# Mutating a minibinder against an exonuclease domain-containing protein

Our target was an exonuclease domain-containing protein from Onchocercidae.

Target sequence: MLYYCVTALFLSSALKRDIIGEPFQKVQAEVHKLLSGRIVVGHSLKNDFKVLSLSHTRKMTRDTARYLPFRKLLNVSRTPSLKLLAKQLLGIDIQNGEHDSIIDARVAMRLYVLNRKQWENDVRRFGNR

Starting binder: QSSSRASSIVAEIIIYSIIALLDVPDSREKEFRRLADRLAKIANEEIIERLKKLVEEVSGMSREEGIEKAIKTLKELIQ

Structure prediction before any mutation:
């Protein structure tokens, strides 16, 4: 199964260079084509999809912000930040000052991989919540 | 050798995904970022298709083999 890892910081950073010489619709179409049929891993992916006006099926989306067992482990009712998840579940500090899309992508993927067996079983049984 | 905005963004997404998939160590991450920046500037359909193939190739490798394959491939695509 091929994976692409996308984060809100990455897409925001890529798009803040403004569309010069190319309409937004072409960027949108090419990203949609890239992600089609793939499992997309990230944190707060709803924001990324919203910025691009894209959708991706829930069964093919692995969003660390929406994975309920993380909320249970952290004993929080609200959507946890990636910084909080990294600190509490991996023991690392991220996002100290500047954004870093590569570090964010690595953290989201590591959280997914460490929990892949349970996560994939949950998707098969209950859908991706 | 020209690059479009869309091709540049797509290439960056794929390379960042490779970094994340392989859990590239901090000591190698700067090199991957440099290669990503250079490739995004020249990205075209051929480069993007090779990058997609690279994701498939490294998914079947050990972490260390995948990292070396990725660096070699990215350098070849720039030259």
């Amino acid at each position: 199964m091929l994976y692409y890892c996308v984060t809100a910081l990455f897409l925001s950073s890529a798009l803040k260079r403004d569309i010069i010489g190319e309409p937004f619709q072409k960027v949108q179409a090419e990203v949609h084509k890239l992600l089609s049929g793939r499992i997309v891993v990230g944190h707060s992916l709803k924001n990324d999809f919203k910025v691009l006006s894209l959708s991706h099926t829930r069964k093919m989306t692995r969003d660390t912000a929406r994975y309920l067992p993380f909320r249970k482990l952290l004993n929080v009712s609200r959507t946890p930040s990636l910084k909080l998840l990294a600190k509490q579940l991996l023991g690392i500090d991220i996002q100290n000052g500047e954004h870093d899309s590569i570090i964010d992508a690595r953290v989201a993927m590591r959280l997914y991989v460490l929990n892949r067996k349970q996560w994939e079983n949950d998707v098969r049984r209950f859908g991706n919540r | 050798q020209s690059s479009s905005r869309a091709s540049s963004i797509v290439a960056e997404i794929i390379i960042y995904s490779i970094i994340a998939l392989l859990d590239v160590p901090d000591s190698r991450e700067k090199e991957f970022r440099r290669l990503a920046d250079r490739l995004a500037k020249i990205a075209n359909e051929e480069i993007i298709e090779r990058l997609k193939k690279l994701v498939e190739e490294v998914s079947g490798m050990s972490r260390e083999e995948g990292i070396e394959k990725a660096i070699k491939t990215l350098k070849e695509l720039i030259q």

Every structure and outcome here was computed rather than measured, with binding judged from models of the complex.

## Helices 1 and 3

Let's begin with E12D/S17L, in the binder's first helix. E12 rested on the target's F10, while S17 touched target Y4 and hydrogen-bonded to the backbone of C5. The predicted verdict was an impaired binder, so the starting design remained our reference, the best so far. D12 only grazed target F10 and R17, and L17 lay against target V6. Either the shorter acid or the lost hydrogen bond could have been responsible.

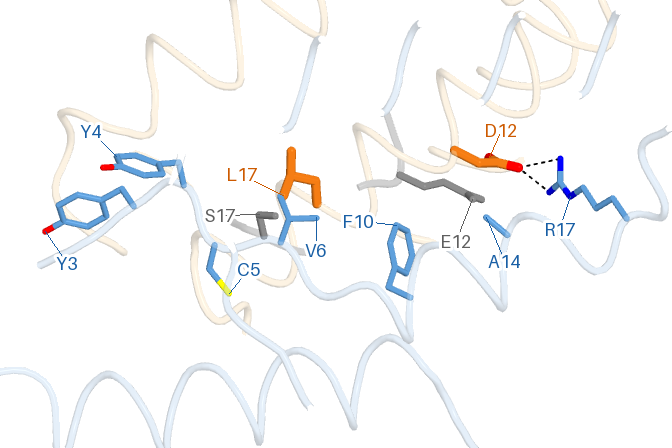
E12D/S17L near target Y4, C5, V6 and F10, with old side chains gray, new ones orange and target residues blue. Throughout, dashed lines are the polar contacts of just the one model drawn; the discussion ignores those that don't recur across predictions.

Next came P25V/K52F. P25, in the binder's loop, brushed target R106, and K52, in helix 3, lay on target L34. Once both mutations were in, predicted affinity was higher, and this design became the reference. The binder shifted, with V25 against target R106 and F52 across target K33 and L34. Added nonpolar contact probably helped, though we couldn't divide the credit.

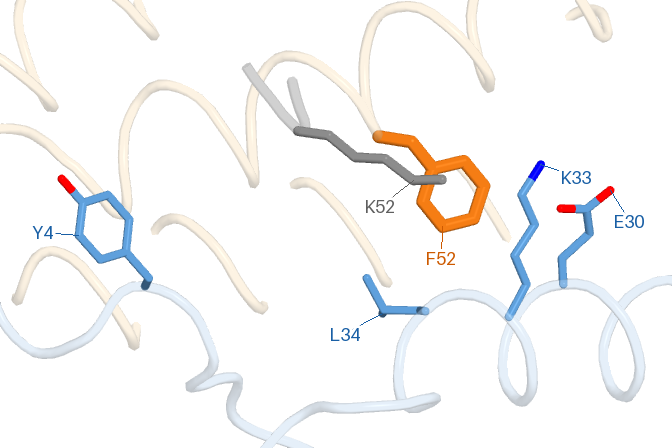
K52F beside target E30, K33 and L34.

F52K/V55H changed two helix 3 residues: that phenylalanine on target K33 and L34, and a valine that hardly reached target L34 and R38. Essentially no effect on affinity was expected, and the reference stayed. K52 formed a salt bridge with target E30 but sat near the positive K33. H55 hydrogen-bonded to target T7 and touched R38. A loss and a gain may have cancelled.

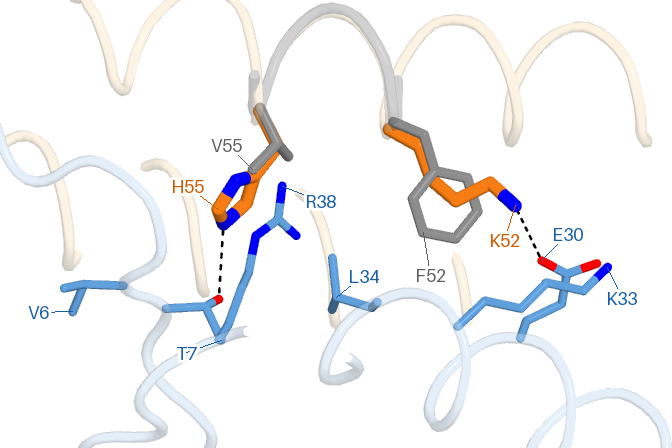
F52K/V55H with target T7, E30, K33, L34 and R38.

## The loop and helix 2

D23Y/F52K paired the same exchange over target K33 and L34 with a change to the binder's loop aspartate, which made salt bridges to target R106 and R110. This time the models gave us an impaired binder. Y23 touched both arginines without pairing their charges, and K52 again sat by target E30 and K33. The lost bridges were a plausible cause, but so was the lost phenylalanine.

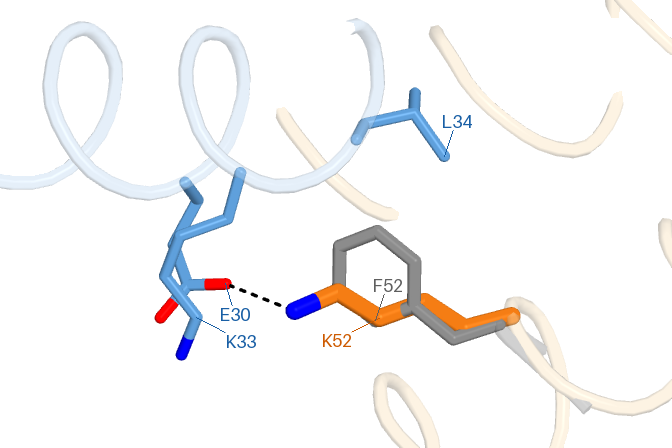
F52K facing target E30, K33 and L34.

Then D23W changed only the aspartate bridging those two arginines. With tryptophan in the sequence, predicted affinity was far lower. W23 lay against target I92, R106 and R110, and the binder moved, rearranging its helix 1 contacts. As with tyrosine, a large ring seemed a poor substitute for a small acid on this positive patch.

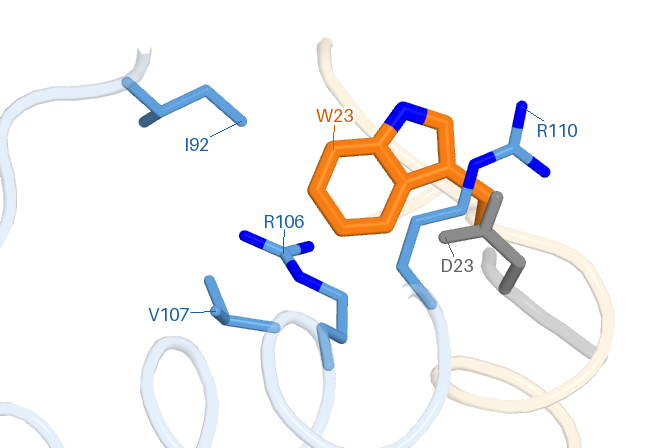
D23W among target I92, R106 and R110.

R33E reversed a charge in helix 2, where the arginine paired with target D100 and leaned on I102. The computed effect on affinity was strongly detrimental. E33 paired with target R106 in a shifted complex, and binder I19, A20 and D23 each lost a packing contact. An acid facing target D100 would be repelled, which may have displaced the binder.

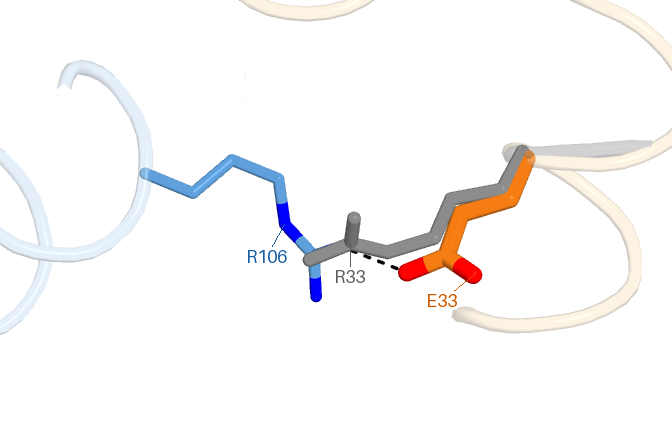
R33E and target R106, with the old binder laid onto the new pose.

One turn away, E29S replaced a glutamate that formed a salt bridge with target R106. The verdict was a weaker predicted binder. S29 found no stable partner, and binder D23 stopped packing against that arginine. Serine presumably lacked both the charge and the reach.

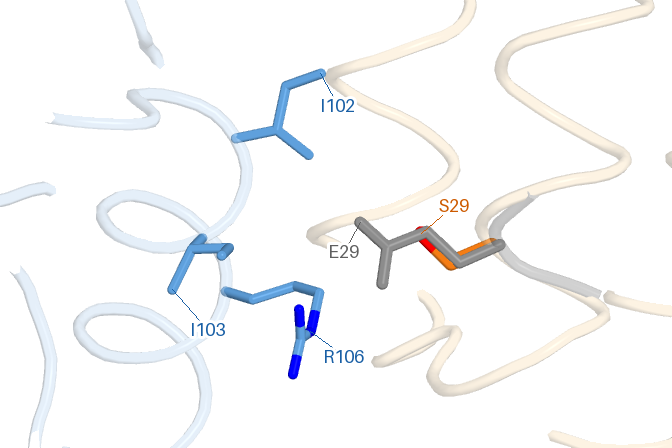
E29S near target I102, I103 and R106.

E29D exchanged that same partner of target R106 for aspartate. Once it was in place, modelled affinity was much lower. D29 made no lasting contact, the binder shifted, and helix 1 lost contacts with target P23 and V27. Charge apparently wasn't enough without glutamate's length, although the local contacts didn't explain why aspartate fared worse than serine.

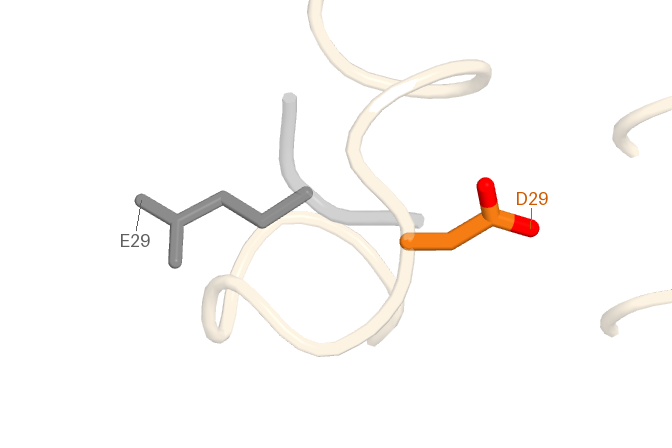
E29D, with the old binder laid onto the new pose.

## Helix 3 and the middle of helix 1

Our reference was still P25V/K52F when V55H was made alone, replacing the valine that skimmed target L34 and R38. The predicted effect was beneficial, and this became the reference. H55 settled against both residues, while binder R5 gained contact with target I19, and binder S59 with target Y3. The larger side chain probably filled a gap. This also suggested that F52K had masked the histidine's benefit earlier.

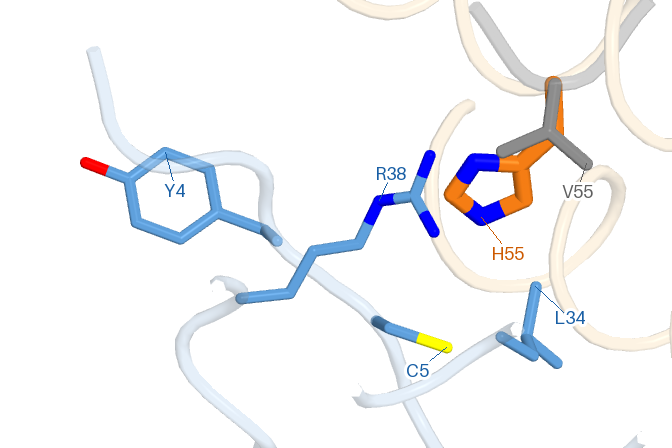
V55H beside target L34 and R38.

Y16T took us to a helix 1 tyrosine lying on target F10 and I102. The computed verdict was an improved binder, and the mutation was carried forward. T16 touched only I102. The new contacts of binder R5 and S59 disappeared, as did the salt bridge from D23 to target R106. Perhaps a smaller residue let the helix sit more comfortably, but the contacts didn't explain the gain.

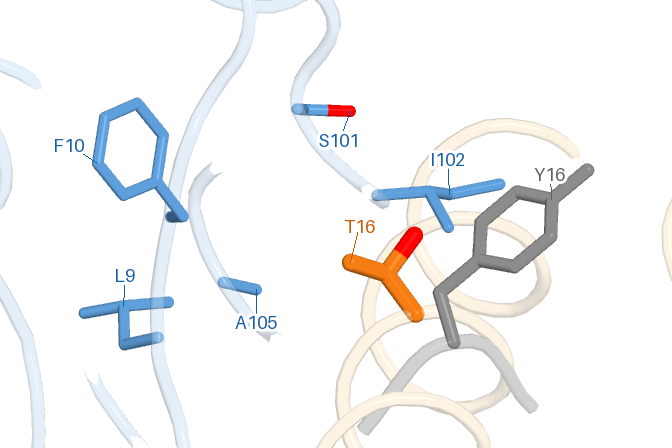
Y16T with target F10, I102 and A105.

A turn further along, A20Y replaced an alanine resting on target A105. With tyrosine there, expected affinity was far lower. Y20 touched target A8, F10, I102 and A105, while binder D23 lost its packing against target R106. The longer list of neighbors may have reflected crowding in a space suited to a methyl group.

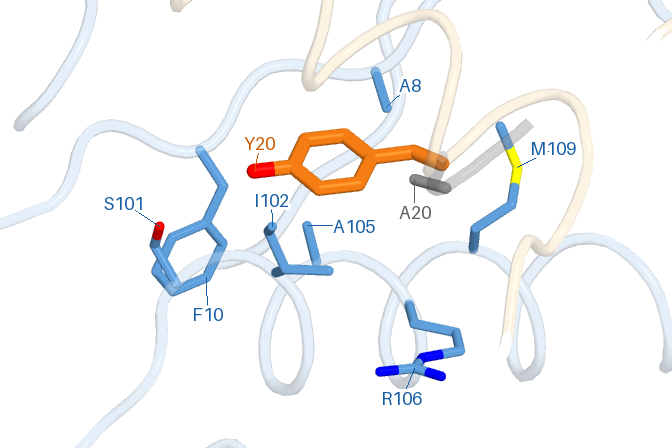
A20Y among target A8, F10, I102 and A105.

## The amino terminus, the loop and helix 3

R5I/V25P changed the binder arginine paired with target D18 and returned the loop valine on target R106 to proline. No real effect on affinity was predicted, so the reference stood. I5 met target I19, and P25 scarcely reached target R106, which gained contacts with binder I19 and D26 while losing the packing of D23. Neither replaced residue seemed essential, though the changes could have offset each other.

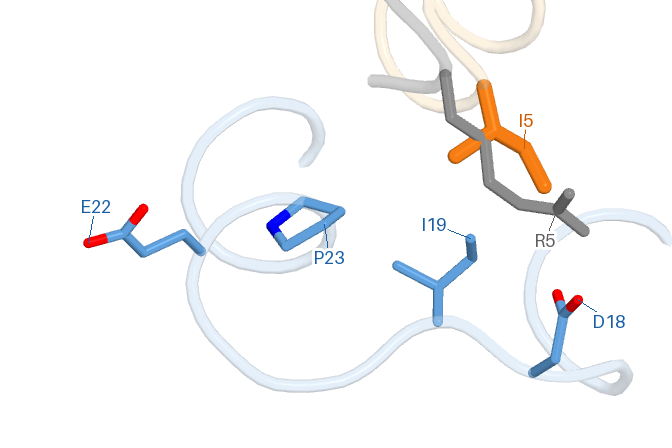
R5I near target D18, I19, E22 and P23.

F52A came next, at the ring that now covered target E30, K33 and L34. The verdict was a severely impaired binder in the prediction. The design couldn't be placed reliably on the target, so we had no new contacts to read. A methyl group was probably too small to cover the leucine and the carbon stems of its charged neighbors.

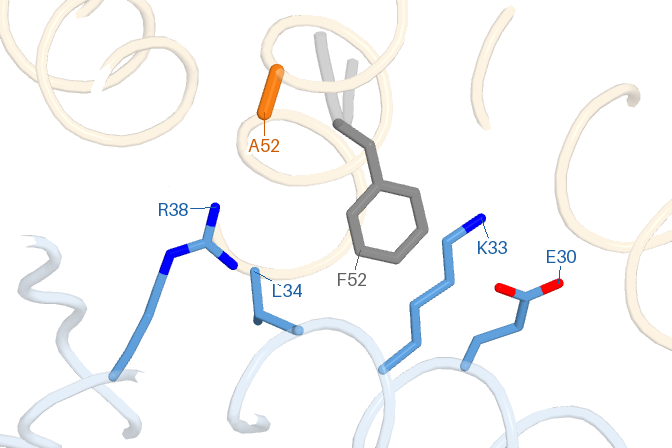
F52A laid onto the earlier design's pose, with target E30, K33, L34 and R38.

Further along helix 3, G60K replaced a glycine in marginal contact with target M1. Once lysine was in the sequence, predicted affinity was about the same, and the reference was kept. K60 had no consistent partner, suggesting that it lay outside the working interface.

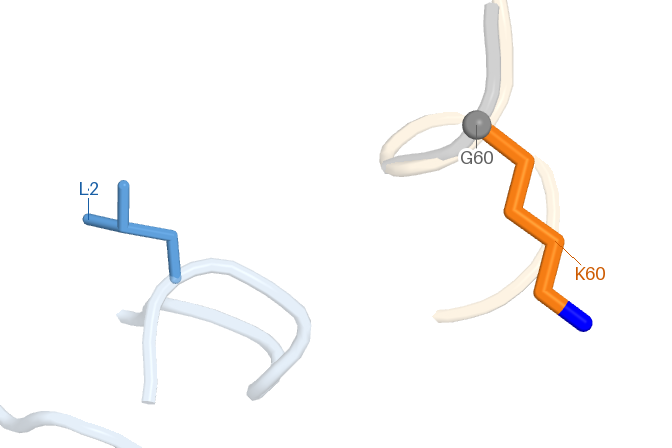
G60K and target L2.

## Along the face of helix 1

In E12L/A20Q, the binder's glutamate had only brushed target L15, and its alanine had sat on target A105. The modelled effect on affinity was severely detrimental, and no dependable binding arrangement emerged. Crowding at position 20 would fit the tyrosine result, but E12L might also have contributed.

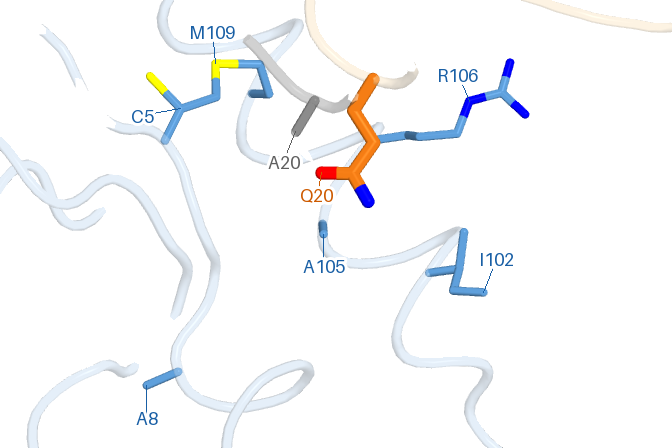
A20Q with target A8, I102, A105 and R106.

I14Y/I19P replaced two binder isoleucines, the first just reaching target L34 and the second resting on target I102. The predicted verdict was a greatly impaired binder. Y14 lay against L34, but P19 hardly met I102. Binder D23 also lost its packing against target R106, and F52 against target E30. Proline, which disrupts helical hydrogen bonding, was the likelier culprit, though it wasn't tested alone.

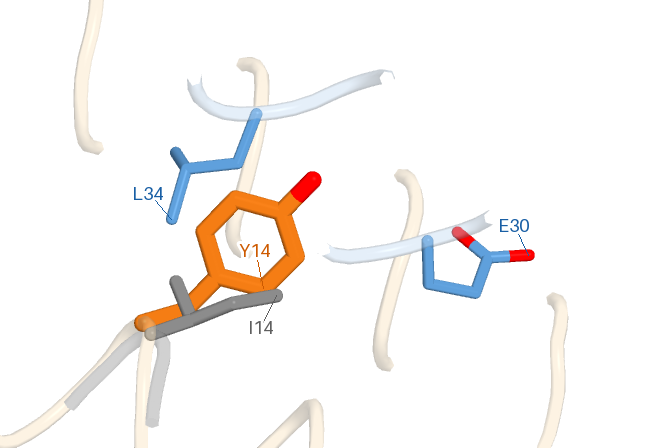
I14Y beside target E30 and L34.

R5Q/T16L changed the arginine bridged to target D18 and the threonine on target I102. With both in the sequence, computed affinity was essentially unchanged, and the reference stayed. Q5 touched target P23, while L16 reached target S101, I102 and A105. Extra packing may have balanced the lost salt bridge, or both mutations may simply have mattered little.

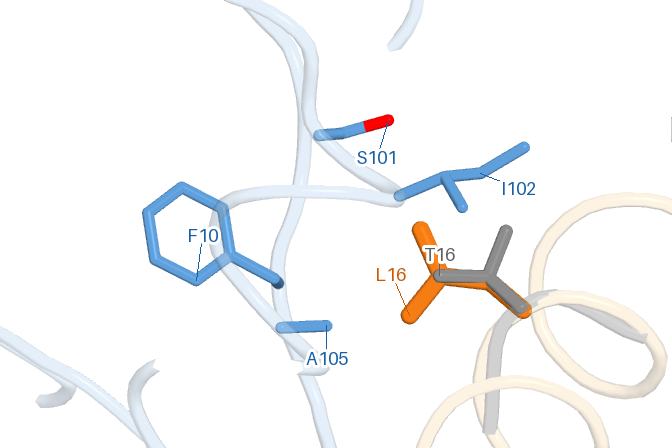
T16L among target F10, S101, I102 and A105.

## The whole interface

The best design overall was Y16T/P25V/K52F/V55H. It was predicted to bind far better than the start, with a confidently modelled interface.

Final binder: QSSSRASSIVAEIIITSIIALLDVVDSREKEFRRLADRLAKIANEEIIERLFKLHEEVSGMSREEGIEKAIKTLKELIQ

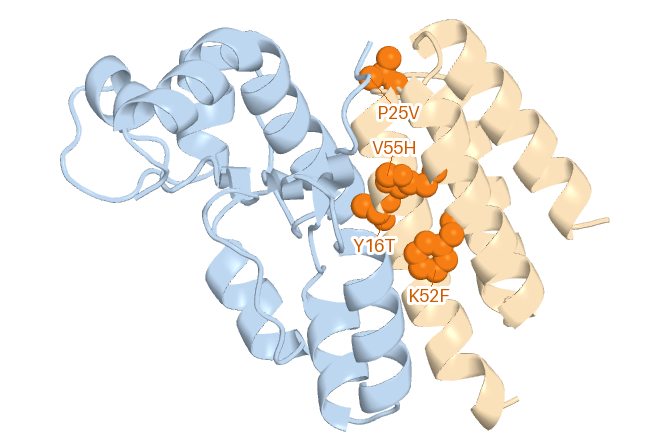
The final complex, with the target pale blue, the binder pale orange and side chains that differ from the start as orange spheres.

So what did this target want? On helix 3, the predictions favored phenylalanine at binder position 52, covering target E30, K33 and L34. They also favored histidine at 55, which touched target L34 and R38 and hydrogen-bonded to T7.

Along helix 1, the favored design laid nonpolar I9, V10 and I13 around target V27 and V31, and kept a hydrogen bond from S17 to the target's backbone. Near target I102 and A105, it had isoleucine at 19, threonine in preference to tyrosine at 16, and a small alanine at 20.

In the loop and helix 2, the models favored matched charges with enough reach: binder D23 for target R110, binder E29 for target R106, and binder R33 for target D100. Binder positions 5, 25 and 60 looked more permissive, although 5 and 25 were only changed in double mutants.

The predictions argued against aromatic rings at 23, shorter side chains at 29, charge reversal at 33, bulk at 20, alanine at 52 and, probably, proline within helix 1.